Fitting a minibinder to a probable phage-related protein

A protein surface that mixes hydrocarbon, charged side chains and exposed backbone poses a double problem. A binder must shield the nonpolar parts from water while offering partners to any polar groups it buries. Here that surface belonged to a probable phage-related protein from Gammaproteobacteria, possibly a single domain of it, and the binder was a helical miniprotein of 63 residues.

Target sequence: MPCSEGLIDLYANVTTCAKRCNGVQNDPINGIMGRSFYCLDERSGIDMLLVSKNPGISDPRENALYAPLGGRDRVHAHEDFVRTRFVGTNQIITSRYHANIINWVSVILNVPAEHDAVFSRVAMTALVKCHSANLKTDSLPDTTKNTCAGTFLYREIEMLKPKFLLALGGEAFDYLVRPNVRARHNLPVGKLYHPSWSNMRGGVAHYMAEELPKLREQFQRALAT

Starting binder: NQLEELFEFLDKALDELEELRKAGKKLDMEFVRMNIQAMFSFYGPSEEDREKYMKRFDEIDAI

All structures were computed models, and the binding outcomes were predicted from them rather than measured.

In the starting binder's first helix, Q2 hydrogen-bonded to the backbone of target T94, E5 formed a salt bridge with target R96, and F9 lay against target W197, V204 and M208. Binder E16, L17 and L20 gathered around target A205. In the following loop, L27 and D28 met target A209 and P213, respectively. The second helix ran from F31, near target L212, to F42, beside target A99 and I102.

Each round applied one or more substitutions to the current lead, meaning the best design up to that point. Substitutions were always in the binder, and every residue numbered above 63 belonged to the target.

Round 1 introduced N35T in the second helix, which was predicted to be advantageous. Asparagine had rested against target V107 and M208. Threonine kept M208 and met W104 in place of V107, while binder M34 also lost touch with V107. A less polar side chain may have suited these hydrophobic neighbors, though the contacts alone did not settle the reason. The variant became the current lead.

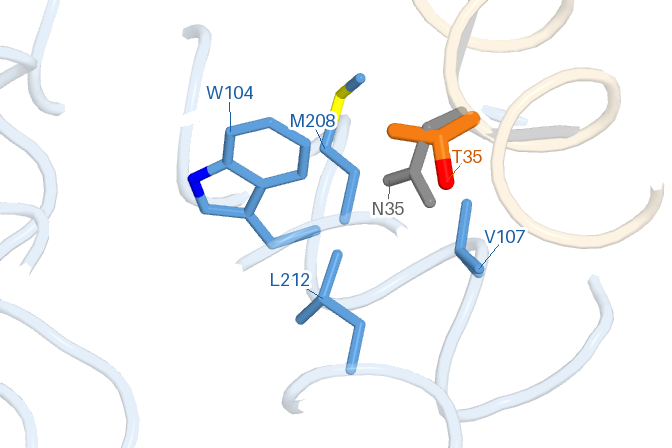
N35T beside target W104, V107, M208 and L212, with the old side chain in gray, the new one in orange and the target's residues in blue. Only one of the repeated predictions is pictured each time, with dashes for its possible hydrogen bonds; only those that persist from model to model count as bonds in the text.

In round 2, the loop substitution L27G scored above the current lead. Leucine had leaned on target A209, whereas glycine only grazed A209 and E210. Since direct contact diminished, the benefit plausibly came from the backbone, as glycine allows a loop to turn in ways that other residues resist. G27 was carried forward.

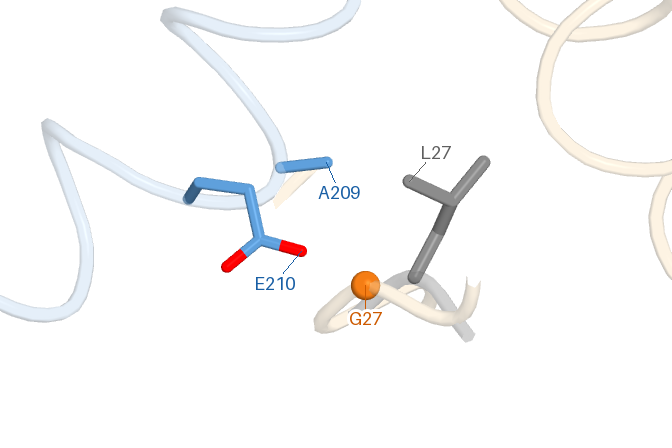
L27G with target A209 and E210.

E16I, in round 3, was predicted to be severely damaging. This first-helix glutamate had lain against target G203 and hydrogen-bonded to the backbone of V204 and A205, where a target helix began. With isoleucine, the binder could not be placed reliably. A carboxylate can cap the free amide groups at the start of a helix and a hydrocarbon cannot, which probably explained the loss. E16 stayed.

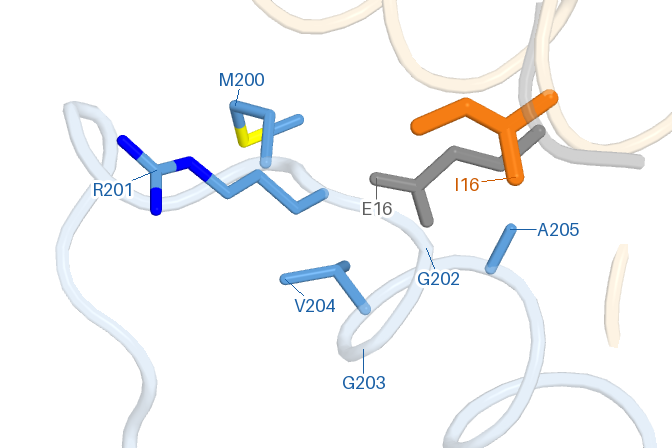
E16I beside the target stretch from M200 to A205.

Round 4 tested F31G, which scored far below the current lead. From the second helix, phenylalanine had reached among target V107, L212, P213 and R216. The glycine variant had no dependable bound arrangement. Removing the ring presumably left this largely nonpolar patch uncovered, and glycine may also have loosened the binder's helix. The substitution was discarded.

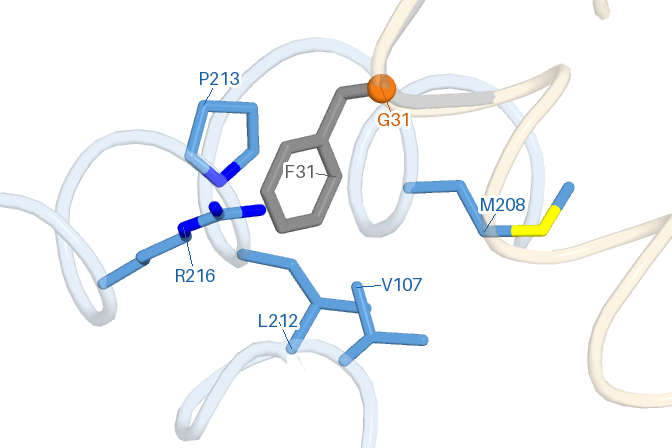
F31G laid onto the earlier design's pose, among target V107, L212, P213 and R216.

In round 5, E5L was predicted to be tolerated, with essentially no change. In the current lead, this first-helix glutamate only brushed target R96 and W197, and leucine was similarly peripheral beside T94 and R96. Binder F9, T35 and M39 all lost contact with target W104 at no evident cost, which cautioned against giving that tryptophan much weight. E5 was retained.

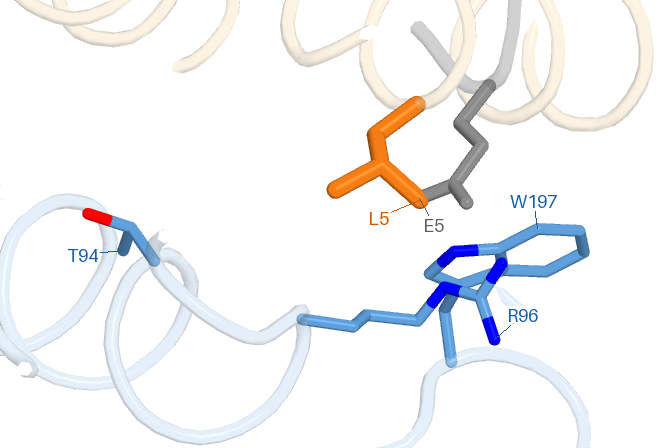
E5L near target T94, R96 and W197.

K12Q followed in round 6 and scored about level with the current lead. Lysine had skimmed target W197, S198 and V204 from the first helix, and glutamine skimmed only V204. Neither was closely engaged, so the positive charge seemed to matter little there. The variant was not adopted.

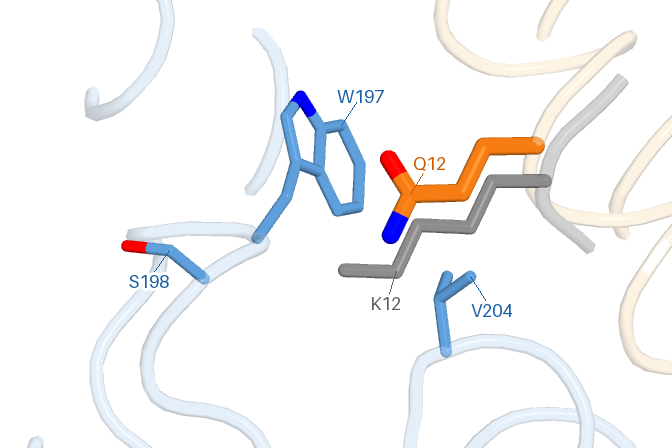
K12Q near target W197, S198 and V204.

Round 7 brought S41H, which was predicted to be advantageous. Serine, in the second helix, had found no consistent partner. Histidine reached the target loop of P112, A113 and E114 and hydrogen-bonded to E114, although binder M39 lost its contact with target W104. The imidazole ring, offering both a flat face and polar nitrogens, appeared to extend the interface to a loop beyond serine's reach. H41 joined T35 and G27 in the current lead.

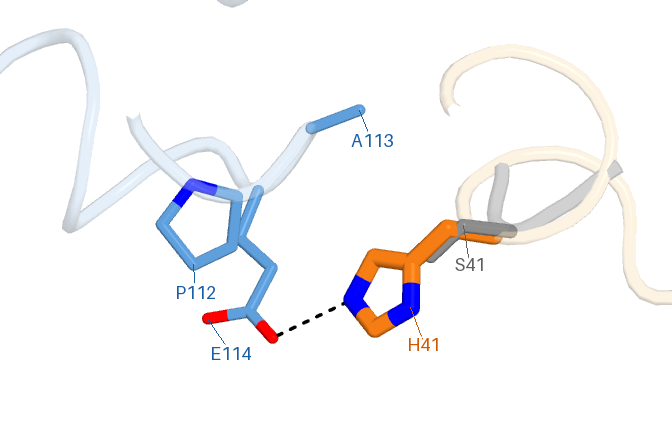
S41H with target P112, A113 and E114.

In round 8, H41V+F42S scored below the current lead. Valine kept only target A113 from histidine's contacts and could not bond to E114. Serine hydrogen-bonded to target N103 but gave up the phenylalanine's packing against A99, I102 and N103. Elsewhere, binder M39 met target W104 and binder Y43 met target A99. These gains apparently did not make up for the missing rings, though the cost could not be divided between the substitutions. Both were dropped.

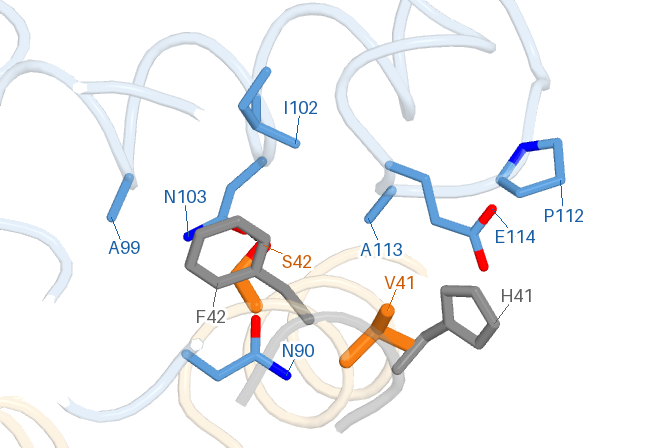
H41V+F42S among target A99, I102, N103, P112, A113 and E114.

The pair in round 9, F9Q+T35V, was predicted to be tolerated, leaving the standing about unchanged. Glutamine abandoned the phenylalanine's partners, target W197, V204 and M208, for R96. Valine kept target M208 and traded W104 for V107. Binder E8 gained a salt bridge with R96 and binder A13 settled against M208, while Q2 lost its bond to the target backbone. The interface seemed to have offset its losses by rearranging, and the current lead stood.

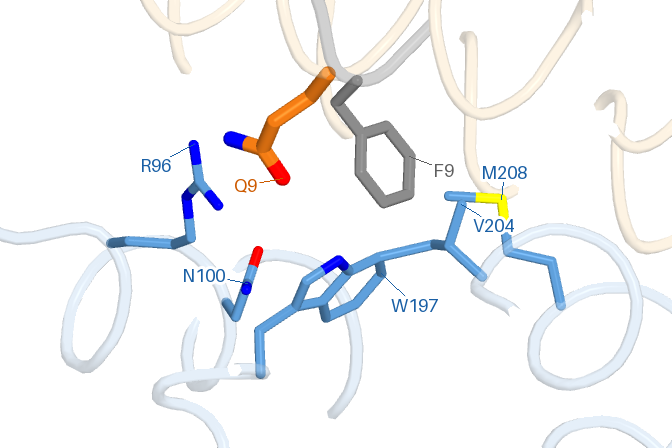
F9Q with target R96, W197, V204 and M208.

A13K+D28E scored far below the current lead in round 10. Binder A13 had sat at the margin of target V204, A205 and M208, while D28 had rested on target P213 and shared a backbone-to-backbone hydrogen bond with A209. No trustworthy placement emerged for the variant. Lysine may have crowded a nonpolar space, or glutamate may have disturbed the loop, but neither was tested alone. Neither was kept.

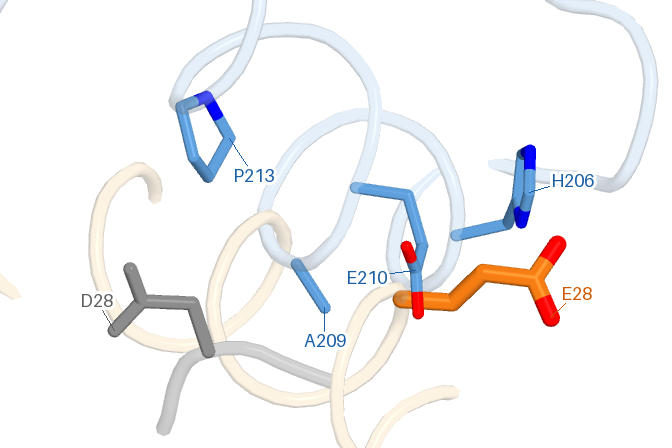
D28E laid onto the earlier design's pose, near target H206, A209, E210 and P213.

Round 11 tried L20Y+F31R, and the combination was predicted to be highly damaging. Leucine had covered target A205 and phenylalanine the patch around target V107 and L212, whereas the variant's position on the target was uncertain. The likely difficulty was a positive side chain at binder position 31, among nonpolar groups and next to target R216. That reading agreed with the cost of losing the ring in round 4, although tyrosine could have contributed. The current lead was unchanged.

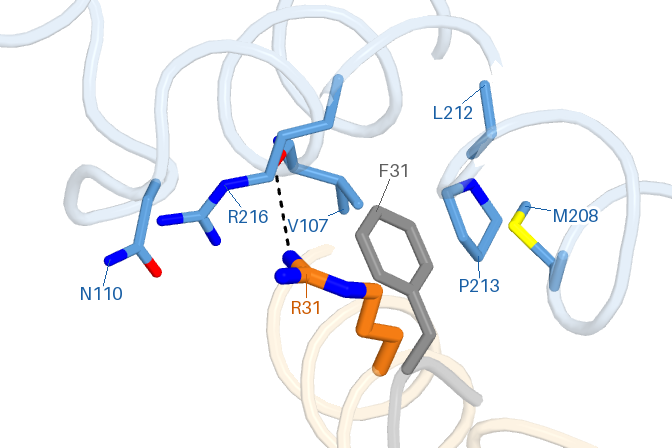
F31R among target V107, L212, P213 and R216.

In round 12, L20R+D28N scored above the current lead. Arginine preserved leucine's contact with target A205, added H206 and formed a salt bridge with E210. Asparagine kept the aspartate's backbone bond to target A209 and its contact with P213. The ion pair was the most visible difference, but removing a negative charge near E210 might also have helped. Both substitutions were carried forward.

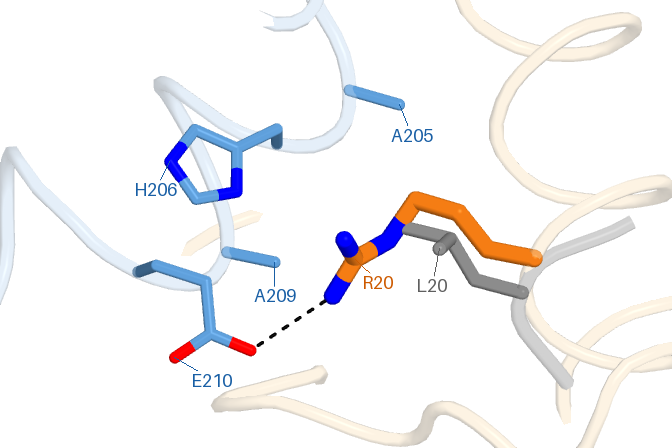
L20R with target A205, H206, A209 and E210.

Round 13 restored the original loop residues through G27L+N28D, which was predicted to be strongly damaging. Leucine regained target A209, but residue 28 lost its backbone bond to A209 and only grazed P213. Binder R20 slipped off target A205, while binder A13 and E16 gained contact with target V204. Aspartate had made that backbone bond when glycine preceded it, so a loop distorted by leucine was a reasonable, unproven explanation. G27 and N28 remained.

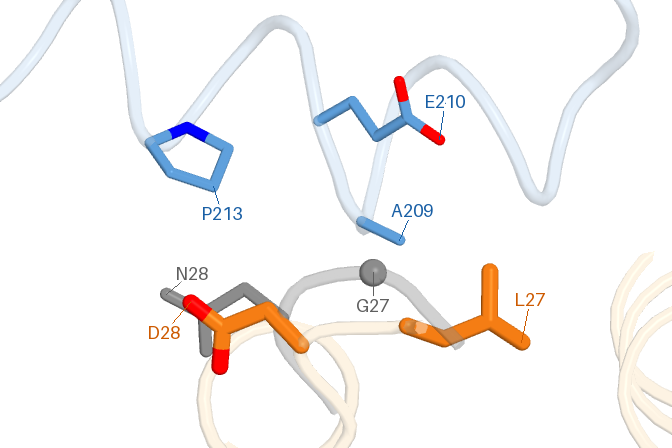
G27L+N28D beside target A209, E210 and P213.

E5K+F9A, in round 14, scored below the current lead. In that lead, E5 formed a salt bridge with target R96, which the like-charged lysine scarcely approached. Alanine retained the phenylalanine's contact with target W197 but did not reach V204. Each position had accepted a different substitution earlier, so the charge reversal, the smaller side chain or their combination could have been responsible. The pair was set aside.

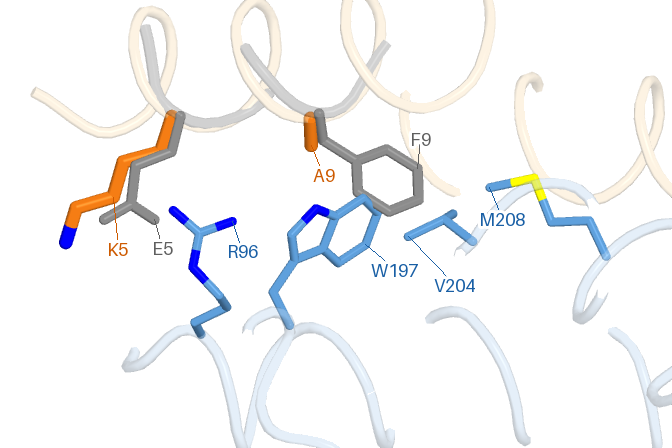
E5K+F9A with target R96, W197, V204 and M208.

In round 15, R20T was predicted to be very damaging. Arginine had stretched across target A205 and H206 to pair with E210, and with threonine no convincing complex was obtained. The missing charge was unlikely to be the whole cause, because leucine had served earlier. Short and branched near the backbone, threonine probably lacked the reach of either residue and supported the helix less well. R20 was kept.

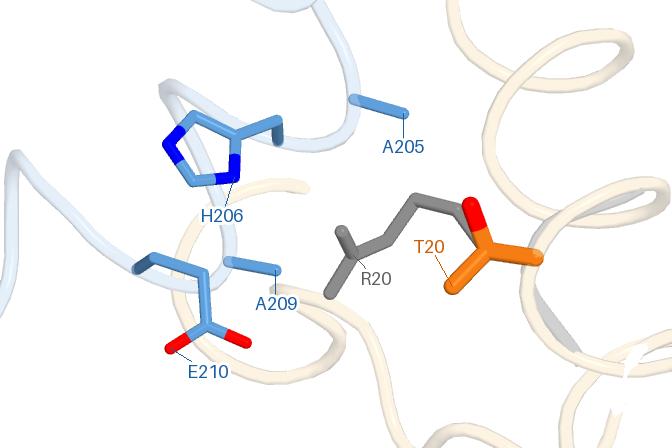
R20T laid onto the earlier design's pose, beside target A205, H206, A209 and E210.

Round 16 combined K12I+F31G and scored far below the current lead. Isoleucine met target R201 where lysine had lacked a stable partner. Glycine, however, surrendered the ring's contacts with target V107, L212, P213 and R216 and merely brushed M208. New contacts from binder E16 to R201 and binder M34 to R216 did not compensate. Given round 4, the loss of F31 seemed sufficient to explain the result, and the variant was rejected.

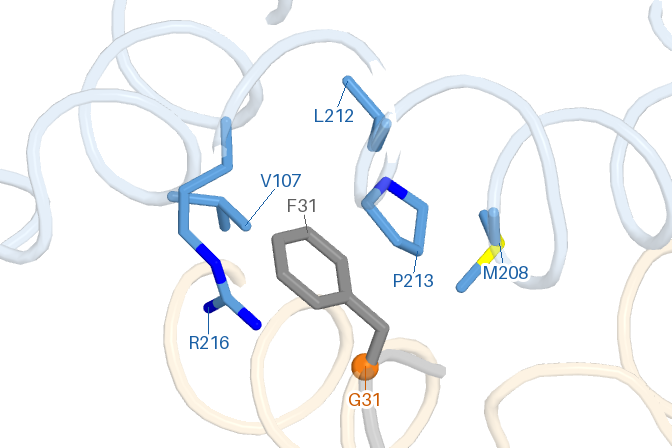
F31G with target V107, M208, L212, P213 and R216.

F9W was predicted to be damaging in round 17. Tryptophan kept the phenylalanine's contacts with target W197 and V204 and added M208, so the contacts did not explain the decline. The larger ring may simply have fitted less comfortably. F9 stayed in place.

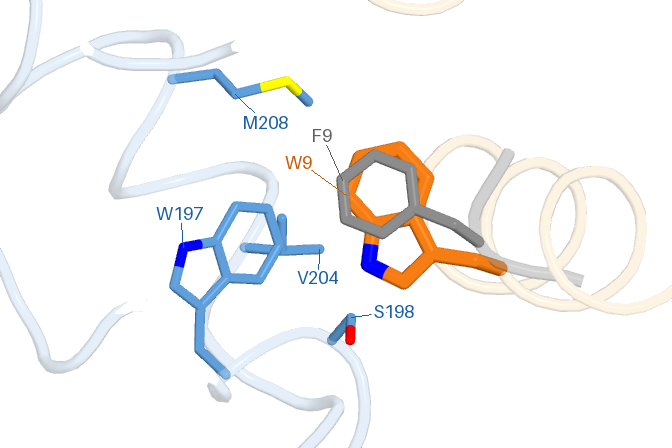
F9W beside target W197, S198, V204 and M208.

In round 18, T35H+M39R scored above the current lead. Histidine maintained threonine's contacts with target W104 and M208 and also reached N103. Arginine, a helical turn away, lay against N103 as methionine had and added a hydrogen bond to target N100. Together they appeared to match the polar asparagines along this target helix, although neither could be credited separately. Both were adopted.

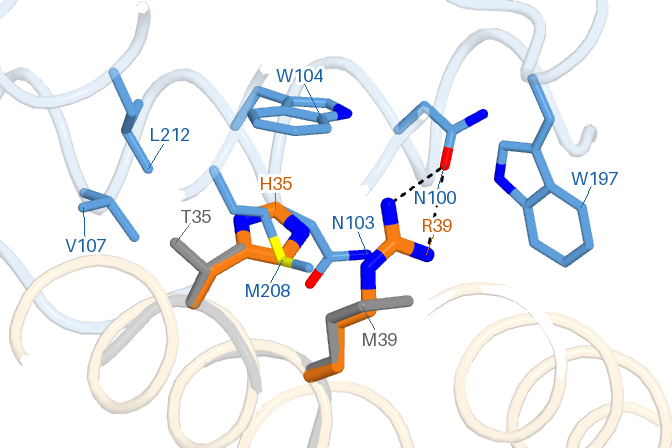
T35H+M39R with target N100, N103, W104 and M208.

That design was the best overall. It differed from the start by L20R+L27G+D28N+N35H+M39R+S41H, scored far above it, and had a confidently predicted interface.

Final binder: NQLEELFEFLDKALDELEERRKAGKKGNMEFVRMHIQARFHFYGPSEEDREKYMKRFDEIDAI

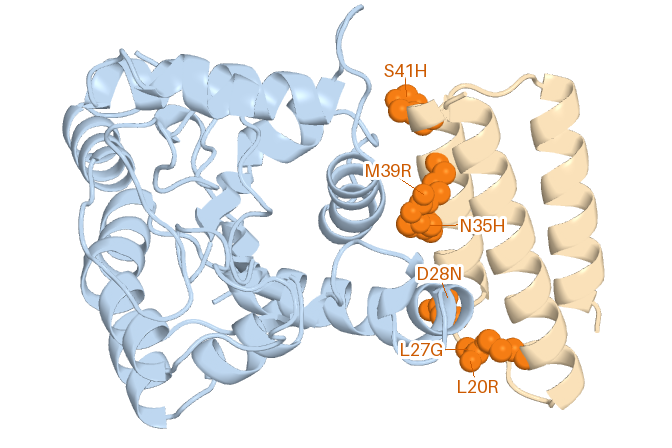
The whole final complex, with the target in pale blue, the binder in pale orange and the side chains that differ from the start as orange spheres.

For this target, the predictions favored a nonpolar center bordered by well-placed polar groups. The clearest requirements in the binder were a phenylalanine at 31 for the patch of target V107, L212, P213 and R216, a glutamate at 16 for the backbone of target V204 and A205, and a long side chain at 20, with arginine able to pair with target E210. Glycine was preferred at 27, apparently letting the backbone of N28 bond to target A209.

Around these, the predictions favored binder H41 against the target loop at E114, and H35 with R39 along target N100, N103 and W104. Binder F9 and F42 supplied further nonpolar cover, while positions 5 and 12 accepted leucine and glutamine, respectively. The changes to avoid were removing the ring at 31, putting a hydrocarbon at 16, shortening 20 to threonine and enlarging 9 to tryptophan. Positive charges at 5, 13 or 31, and small residues at both 41 and 42, were also disfavored, though only on the evidence of paired substitutions.